# Fitting a minibinder to an EVE domain from Actinoplanes

A methionine on a loop, its flexible hydrophobic side chain surrounded by arginines, marks the binding site on this EVE domain-containing protein from Actinoplanes. The binder was a helical miniprotein of 94 residues. All structures and binding outcomes described here came from computation, and none was measured.

Target sequence: MAHWLFQHNPARGHCGDGDWTIRRYRDRIAAGDEVALWHSGPAGGVVAMGAIVSDPHEIPGGTAVGLRFDRWHGISRAELRFDTRFRDALILRMPAGGNPFPLEPGHWRALAERL

Starting binder: SSSSKALLAKMSPEDRADLLQEAKSFLSLLEAAEKNKDGKALRKEIKEYVEANPDAPDYVKQSHKALMAGDKAAIAEMKQDRKDVKELIKELEQ

Predicted starting complex, target first:
Amino acid sequence: MAHWLFQHNPARGHCGDGDWTIRRYRDRIAAGDEVALWHSGPAGGVVAMGAIVSDPHEIPGGTAVGLRFDRWHGISRAELRFDTRFRDALILRMPAGGNPFPLEPGHWRALAERL
Amino acid sequence: SSSSKALLAKMSPEDRADLLQEAKSFLSLLEAAEKNKDGKALRKEIKEYVEANPDAPDYVKQSHKALMAGDKAAIAEMKQDRKDVKELIKELEQ
Repeated sequence: MAHWLFQHNPARGHCGDGDWTIRRYRDRIAAGDEVALWHSGPAGGVVAMGAIVSDPHEIPGGTAVGLRFDRWHGISRAELRFDTRFRDALILRMPAGGNPFPLEPGHWRALAERL
Repeated sequence: SSSSKALLAKMSPEDRADLLQEAKSFLSLLEAAEKNKDGKALRKEIKEYVEANPDAPDYVKQSHKALMAGDKAAIAEMKQDRKDVKELIKELEQ
């Protein structure tokens, strides 16, 4: 079971459950993996957690996976930069990267323990 | 760090090369932003980047907006982003 983070800009409207395109990791990401939703920008951070509910599949916009978010709880970007378990996560090193961002178990624990 | 190295070690060669290209594009944008603090050249580069990359992440657009507004926290974040992405590029090129 792997852990992933998907980022969205809330200024573009709500984005939640459904198909989300992926740029990388088609050979790793799978149904049953866990996911966090990240709102982009300086006031952003983790806003939800949930699961990947489909294997990679093709849609008109490219390769996608289905996401379902079932827990809504905010953990600010600013707070996570000070957490030694999370501060080296790829979302903080390369915030302009395309979805998804892989998380290591320590990154995921930093999020999960705050719920 | 060891968590970051573990992430990169798990990447396929194709994904690794794609992330490297993306990181280099982001670094080029961050370096241009530092040269032009009034934001005119940065706005032109963001427009050109988005036109060439329609799926460009909103973080780039949000960074541009904050820089144009003179947001000191956003400027500090961009400087940290440049340091971070330079280190990421070095790790990807190993």

In the starting model, binder E22, A23, F26 and L88 surrounded that methionine, target M94. Binder D18 and E22 formed salt bridges with target R23 and R24, binder E77 with target R77 and R81, and binder E91 with target R93.

Each mutant was built from and compared with the reference, meaning the best design up to that point. Replacements always refer to binder residues.

## 1. K10M and P57A

Together, K10M and P57A were predicted to boost binding. In helix 1, K10 had formed a salt bridge with target E104. Methionine instead lay against target W4 and P102, while its backbone hydrogen-bonded to target R28. In helix 4, alanine gave up the proline's contact with target A96, but binder Y49 now touched that residue and hydrogen-bonded to its backbone.

Binder L7 also reached target L90, while binder S1 and S3 lost contacts. The new nonpolar packing may have outweighed the lost salt bridge, though neither replacement can be credited alone. This mutant became the reference, and both replacements were carried forward.

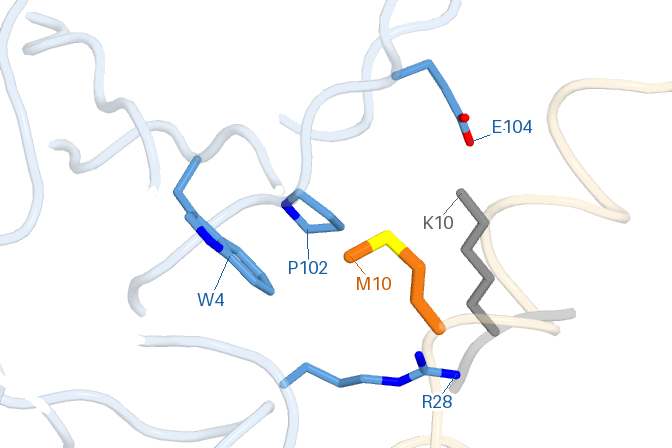
K10M with target W4, R28, P102 and E104, showing the old side chain in gray, the new one in orange and target residues in blue. Dashes in these pictures mark polar contacts in a single prediction; some don't hold up in repeat predictions, and the text doesn't count them.

## 2. L7G and L88E

The pair L7G and L88E was predicted to diminish binding. Glycine in helix 1 lost the leucine's contact with target L90 and made a backbone hydrogen bond to target E104. In helix 5, L88 had rested against target L90, R93 and M94. Glutamate formed a salt bridge with R93, but also put a charge beside the hydrophobic L90 and M94. That mismatch could explain the result, as could glycine's missing side chain and tendency to loosen helices. Neither replacement was kept.

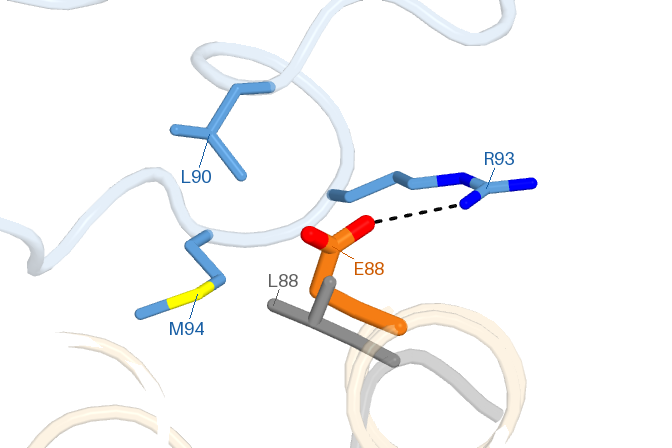
L88E with target L90, R93 and M94.

## 3. D55E

Predicted binding was essentially unchanged by D55E. The aspartate in helix 4 had sat against target G98, whereas the longer glutamate only grazed that residue and its neighbors. The same charge with extra reach found no firm partner, and D55 stayed.

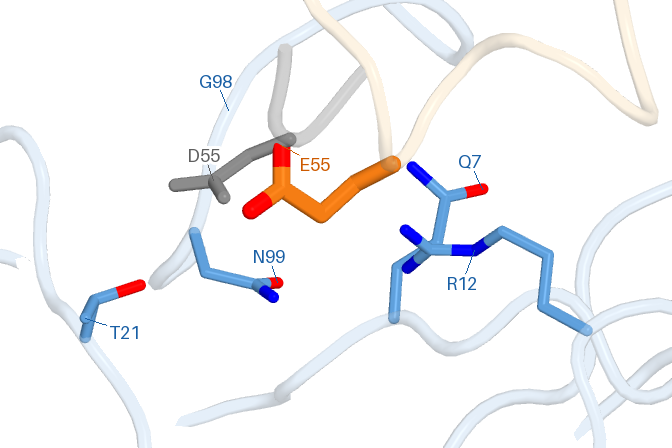
D55E with target Q7, R12, T21, G98 and N99.

## 4. S3G

S3G made no appreciable difference to predicted binding. Serine, near the start of helix 1, had touched target D88, while glycine made only fleeting contact with target D88 and E104. This peripheral side chain apparently contributed little, and the reference stood.

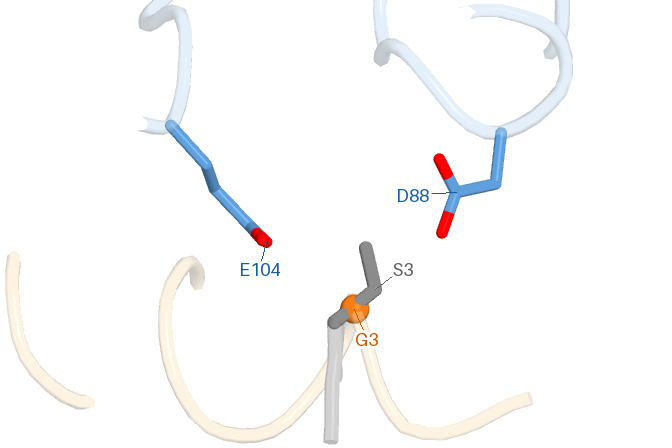
S3G with target D88 and E104.

## 5. A23I and F26L

Combining A23I with F26L diminished predicted binding. In helix 2, A23 had scarcely reached target M94, and F26 had covered target M94 and A96. Isoleucine made firmer contact with M94, but leucine retained only A96. Losing the broad aromatic face may have hurt, or the branched isoleucine may have fitted poorly. The effects could not be separated, and both replacements were dropped.

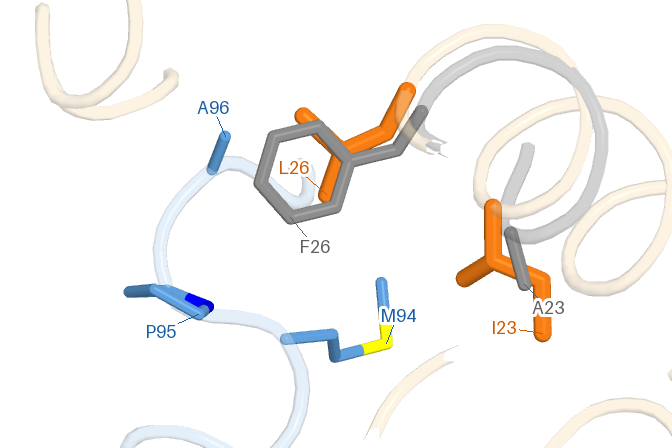
F26L and A23I with target M94, P95 and A96.

## 6. E77T

E77T left predicted binding about where it was. The glutamate in helix 5 had formed salt bridges with target R77 and R81, while the short, neutral threonine hardly reached R77. Exposed salt bridges often contribute little because water solvates the separated charges well, which may have applied here. E77 remained.

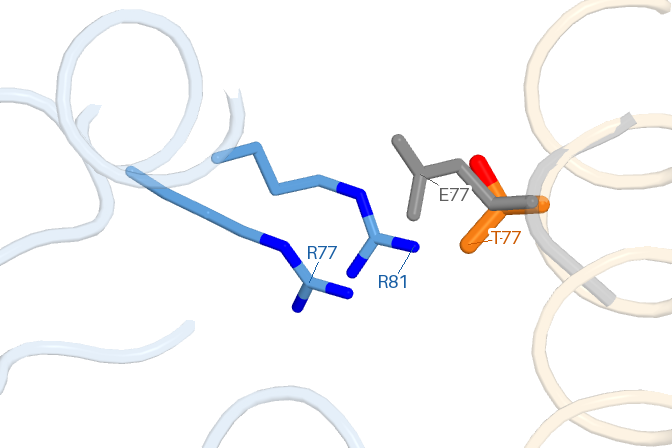
E77T with target R77 and R81.

## 7. L19S

With L19S, predicted binding held steady. Leucine in helix 2 had leaned on target R24, and serine kept that contact while adding a hydrogen bond to it. Arginine offers both a nonpolar stem and a polar tip, so the new bond may have offset the smaller hydrophobic surface. The replacement was not adopted.

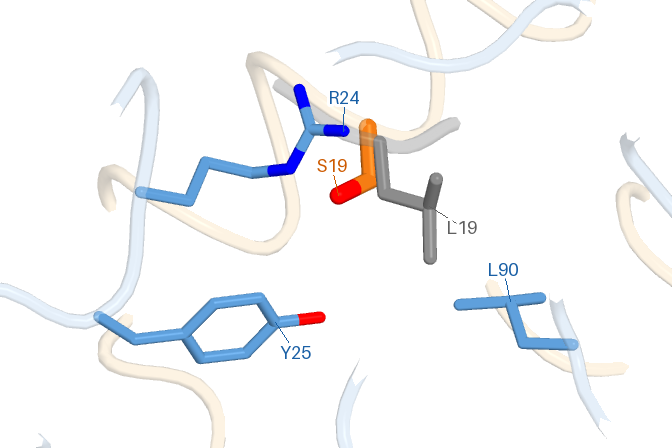
L19S with target R24, Y25 and L90.

## 8. E77Q

E77Q was predicted to have little effect on binding. Glutamine kept the glutamate's length but not its charge, exchanging the salt bridges to target R77 and R81 for a hydrogen bond to R81. Like threonine, it suggested that this position did not need an acid. The reference was unchanged.

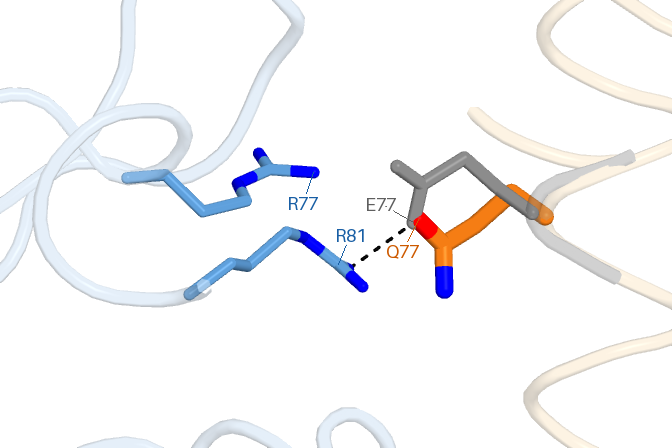
E77Q with target R77 and R81.

## 9. V85I

V85I was predicted to diminish binding. Valine in helix 5 had only brushed target R93 and M94, and the slightly larger isoleucine settled against M94. The contacts alone did not explain the decline, although crowding around the methionine was a possibility. V85 was retained.

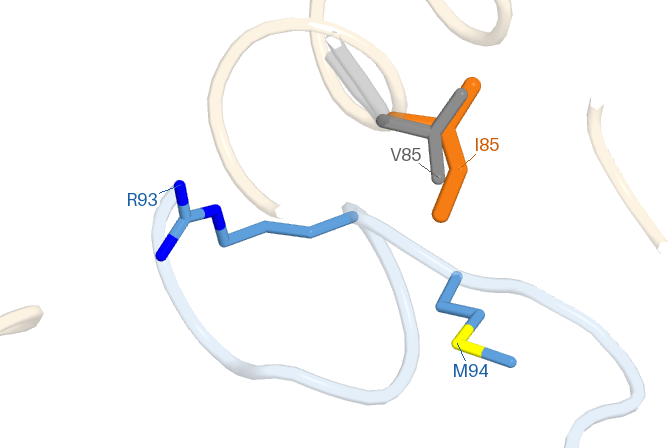
V85I with target R93 and M94.

## 10. A23L

On its own, A23L diminished predicted binding. Leucine pressed against target M94 where alanine had hardly touched it, but binder E22 and F26 both lost contact with M94. Binder D18 also stopped packing against target R24. Despite added contacts from helix 1, the larger side chain seemed to have displaced useful neighbors, and it was discarded.

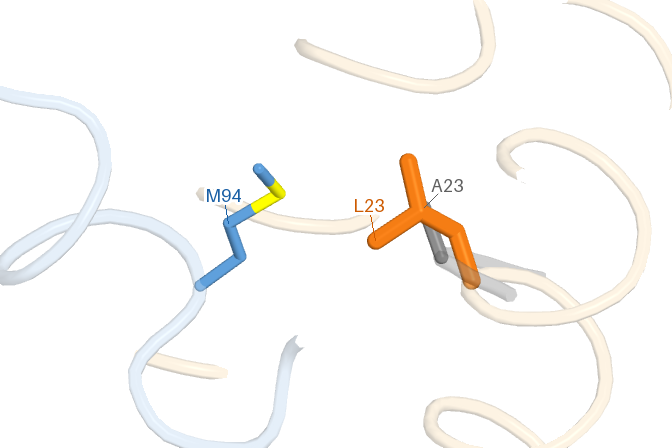
A23L with target M94.

## 11. A23M and Q80K

A23M with Q80K was also predicted to diminish binding. Methionine reached target M94, and binder L19 did too, but binder E22 again lost that contact and binder D18 its packing against target R24. In helix 5, Q80 had been only marginally in touch with target R81. Lysine likewise just skimmed target R81 and L92, bringing positive charge near an arginine.

The lysine may have contributed, but every mutant with a larger residue at position 23 had fared worse, suggesting limited room there. Neither replacement was carried forward.

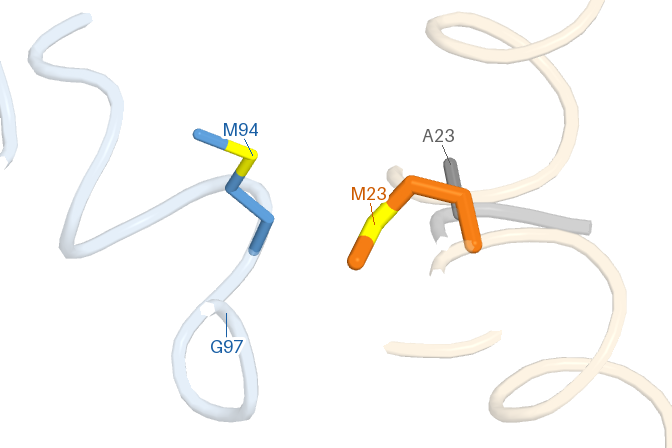
A23M with target M94 and G97.

## 12. A56R

Predicted binding was diminished by A56R. Alanine in helix 4 had nestled against target A96. Arginine kept that contact, hydrogen-bonded to the A96 backbone and extended to target G97, but binder Y49 lost its packing against A96. A long, charged side chain may have disturbed the close fit around this loop, so A56 stayed.

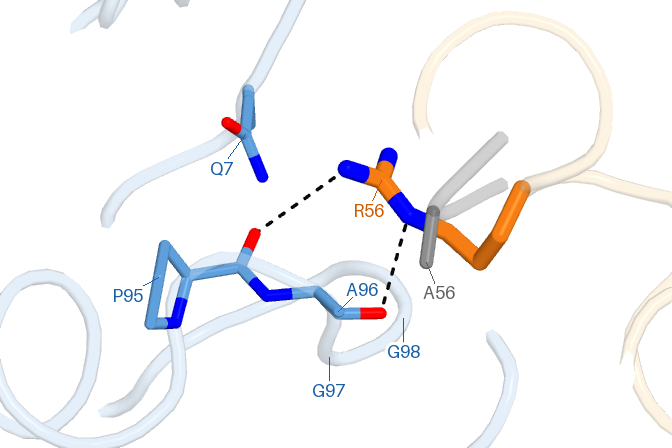
A56R with target Q7, P95, A96, G97 and G98.

## 13. L88F

L88F was predicted to diminish binding. Phenylalanine touched the same target residues as leucine, namely L90, R93 and M94. However, binder L7 lost contact with target L90, and binder D84 with target R93. The rigid ring may have edged these neighbors away, so hydrophobicity without the matching shape seemed insufficient. Leucine was kept.

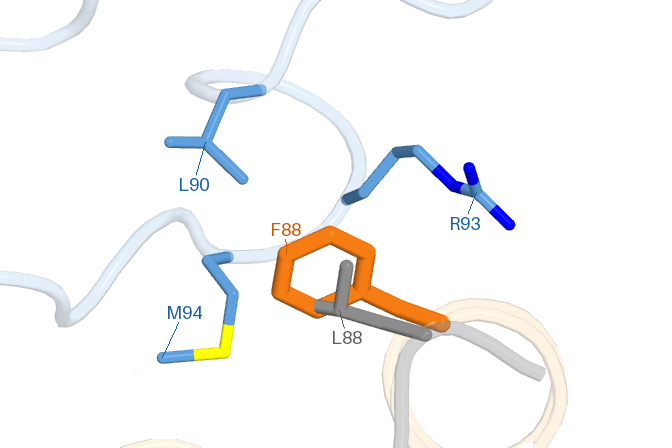
L88F with target L90, R93 and M94.

## 14. L19F

L19F was predicted to boost binding. Where leucine had met only target R24, phenylalanine spanned R24 and M94. Helix 1 gained contacts with target D88, L103 and E104, while binder M10 lost target W4 and binder L88 lost target L90.

Aromatic rings pair well with both arginine and methionine, which plausibly explained the gain and why serine had merely matched leucine. Simply reaching M94 was probably not enough, since L19 had done so in some poorer mutants. This design became the reference.

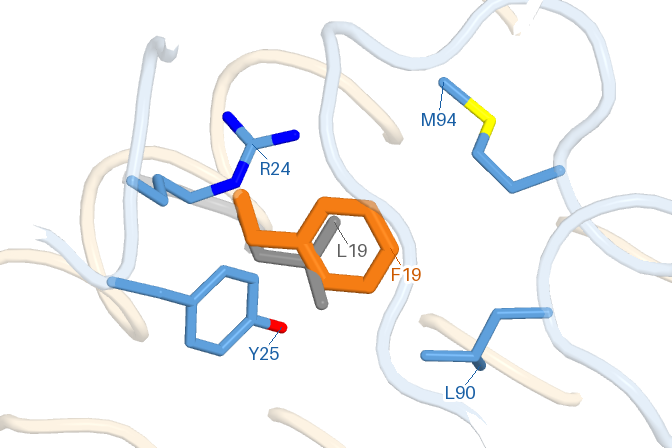
L19F with target R24, Y25, L90 and M94.

## 15. D15Y

D15Y diminished predicted binding. The aspartate in helix 2 had touched target R24 and hydrogen-bonded to the backbone of target Y25, although it sat near the like charge of target D27. Tyrosine removed that repulsion, lay against all these residues, and hydrogen-bonded to D27 and the backbone of target R26.

However, the Y25 backbone bond disappeared, as did the bond from binder S4 to the target D88 backbone and the contact between binder L8 and target L90. These losses may have outweighed the gains, which included new hydrogen bonds from helix 4. D15 remained.

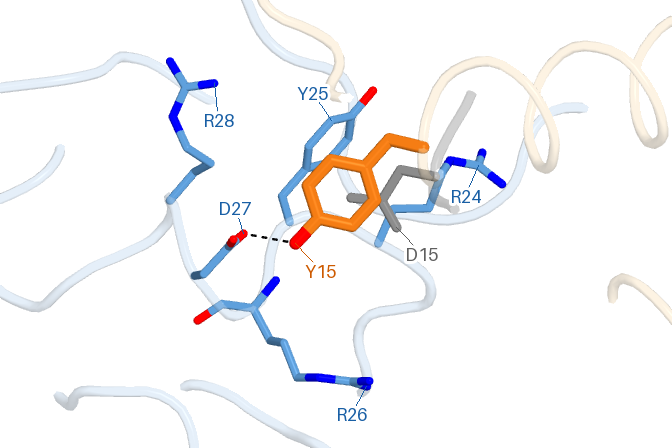
D15Y with target R24, Y25, R26, D27 and R28.

## 16. D58G and A66L

D58G and A66L together produced no clear change in predicted binding. In helix 4, glycine gave up the aspartate's packing against target P10 and S40. Leucine reached target P42 from a position where alanine had made no lasting contact. The effects may have cancelled, or both may have been small. Neither replacement was adopted.

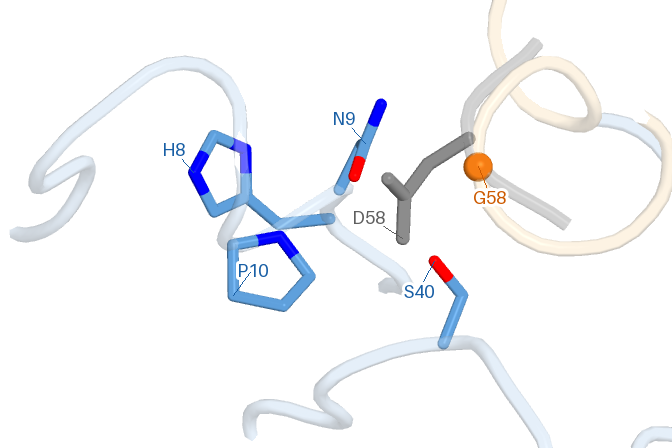
D58G with target H8, N9, P10 and S40.

## The resulting design

The best design came from mutant 14 and carried K10M, P57A and L19F. It had a confidently modelled interface and was predicted to bind better than the starting binder.

Final binder: SSSSKALLAMMSPEDRADFLQEAKSFLSLLEAAEKNKDGKALRKEIKEYVEANPDAADYVKQSHKALMAGDKAAIAEMKQDRKDVKELIKELEQ

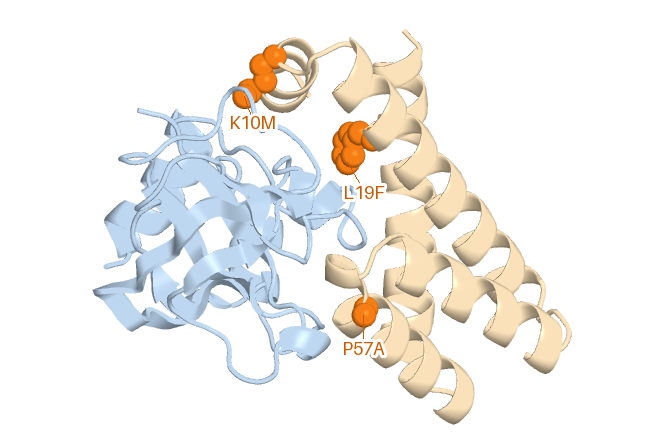
The final complex, with the target in pale blue, the binder in pale orange and the side chains that differ from the start as orange spheres.

## What this target wants from a binder

The predictions favored a closely fitted hydrophobic surface around target M94 to A96. That meant an aromatic ring at binder position 19 spanning target R24 and M94, leucine at 88, and small residues at 23 and 56. Binder F26, Y49 and Y59 also lined this loop, though none was tested alone. Methionine at 10 and alanine at 57 were favored as a pair.

Around this center, binder D18 and E22 paired with target R23 and R24, and binder E91 with target R93. These acids persisted but were never varied. Aspartate was preferred to tyrosine at binder position 15, whereas positions 3, 55 and 77 tolerated the replacements tried.

The predictions argued against extra bulk at binder positions 23, 56, 85 and 88, and against combining glycine at 7 with a charge at 88. Added contacts often came with poorer predicted binding, so a larger side chain was best judged by what happened to its neighbors as well as by what it touched.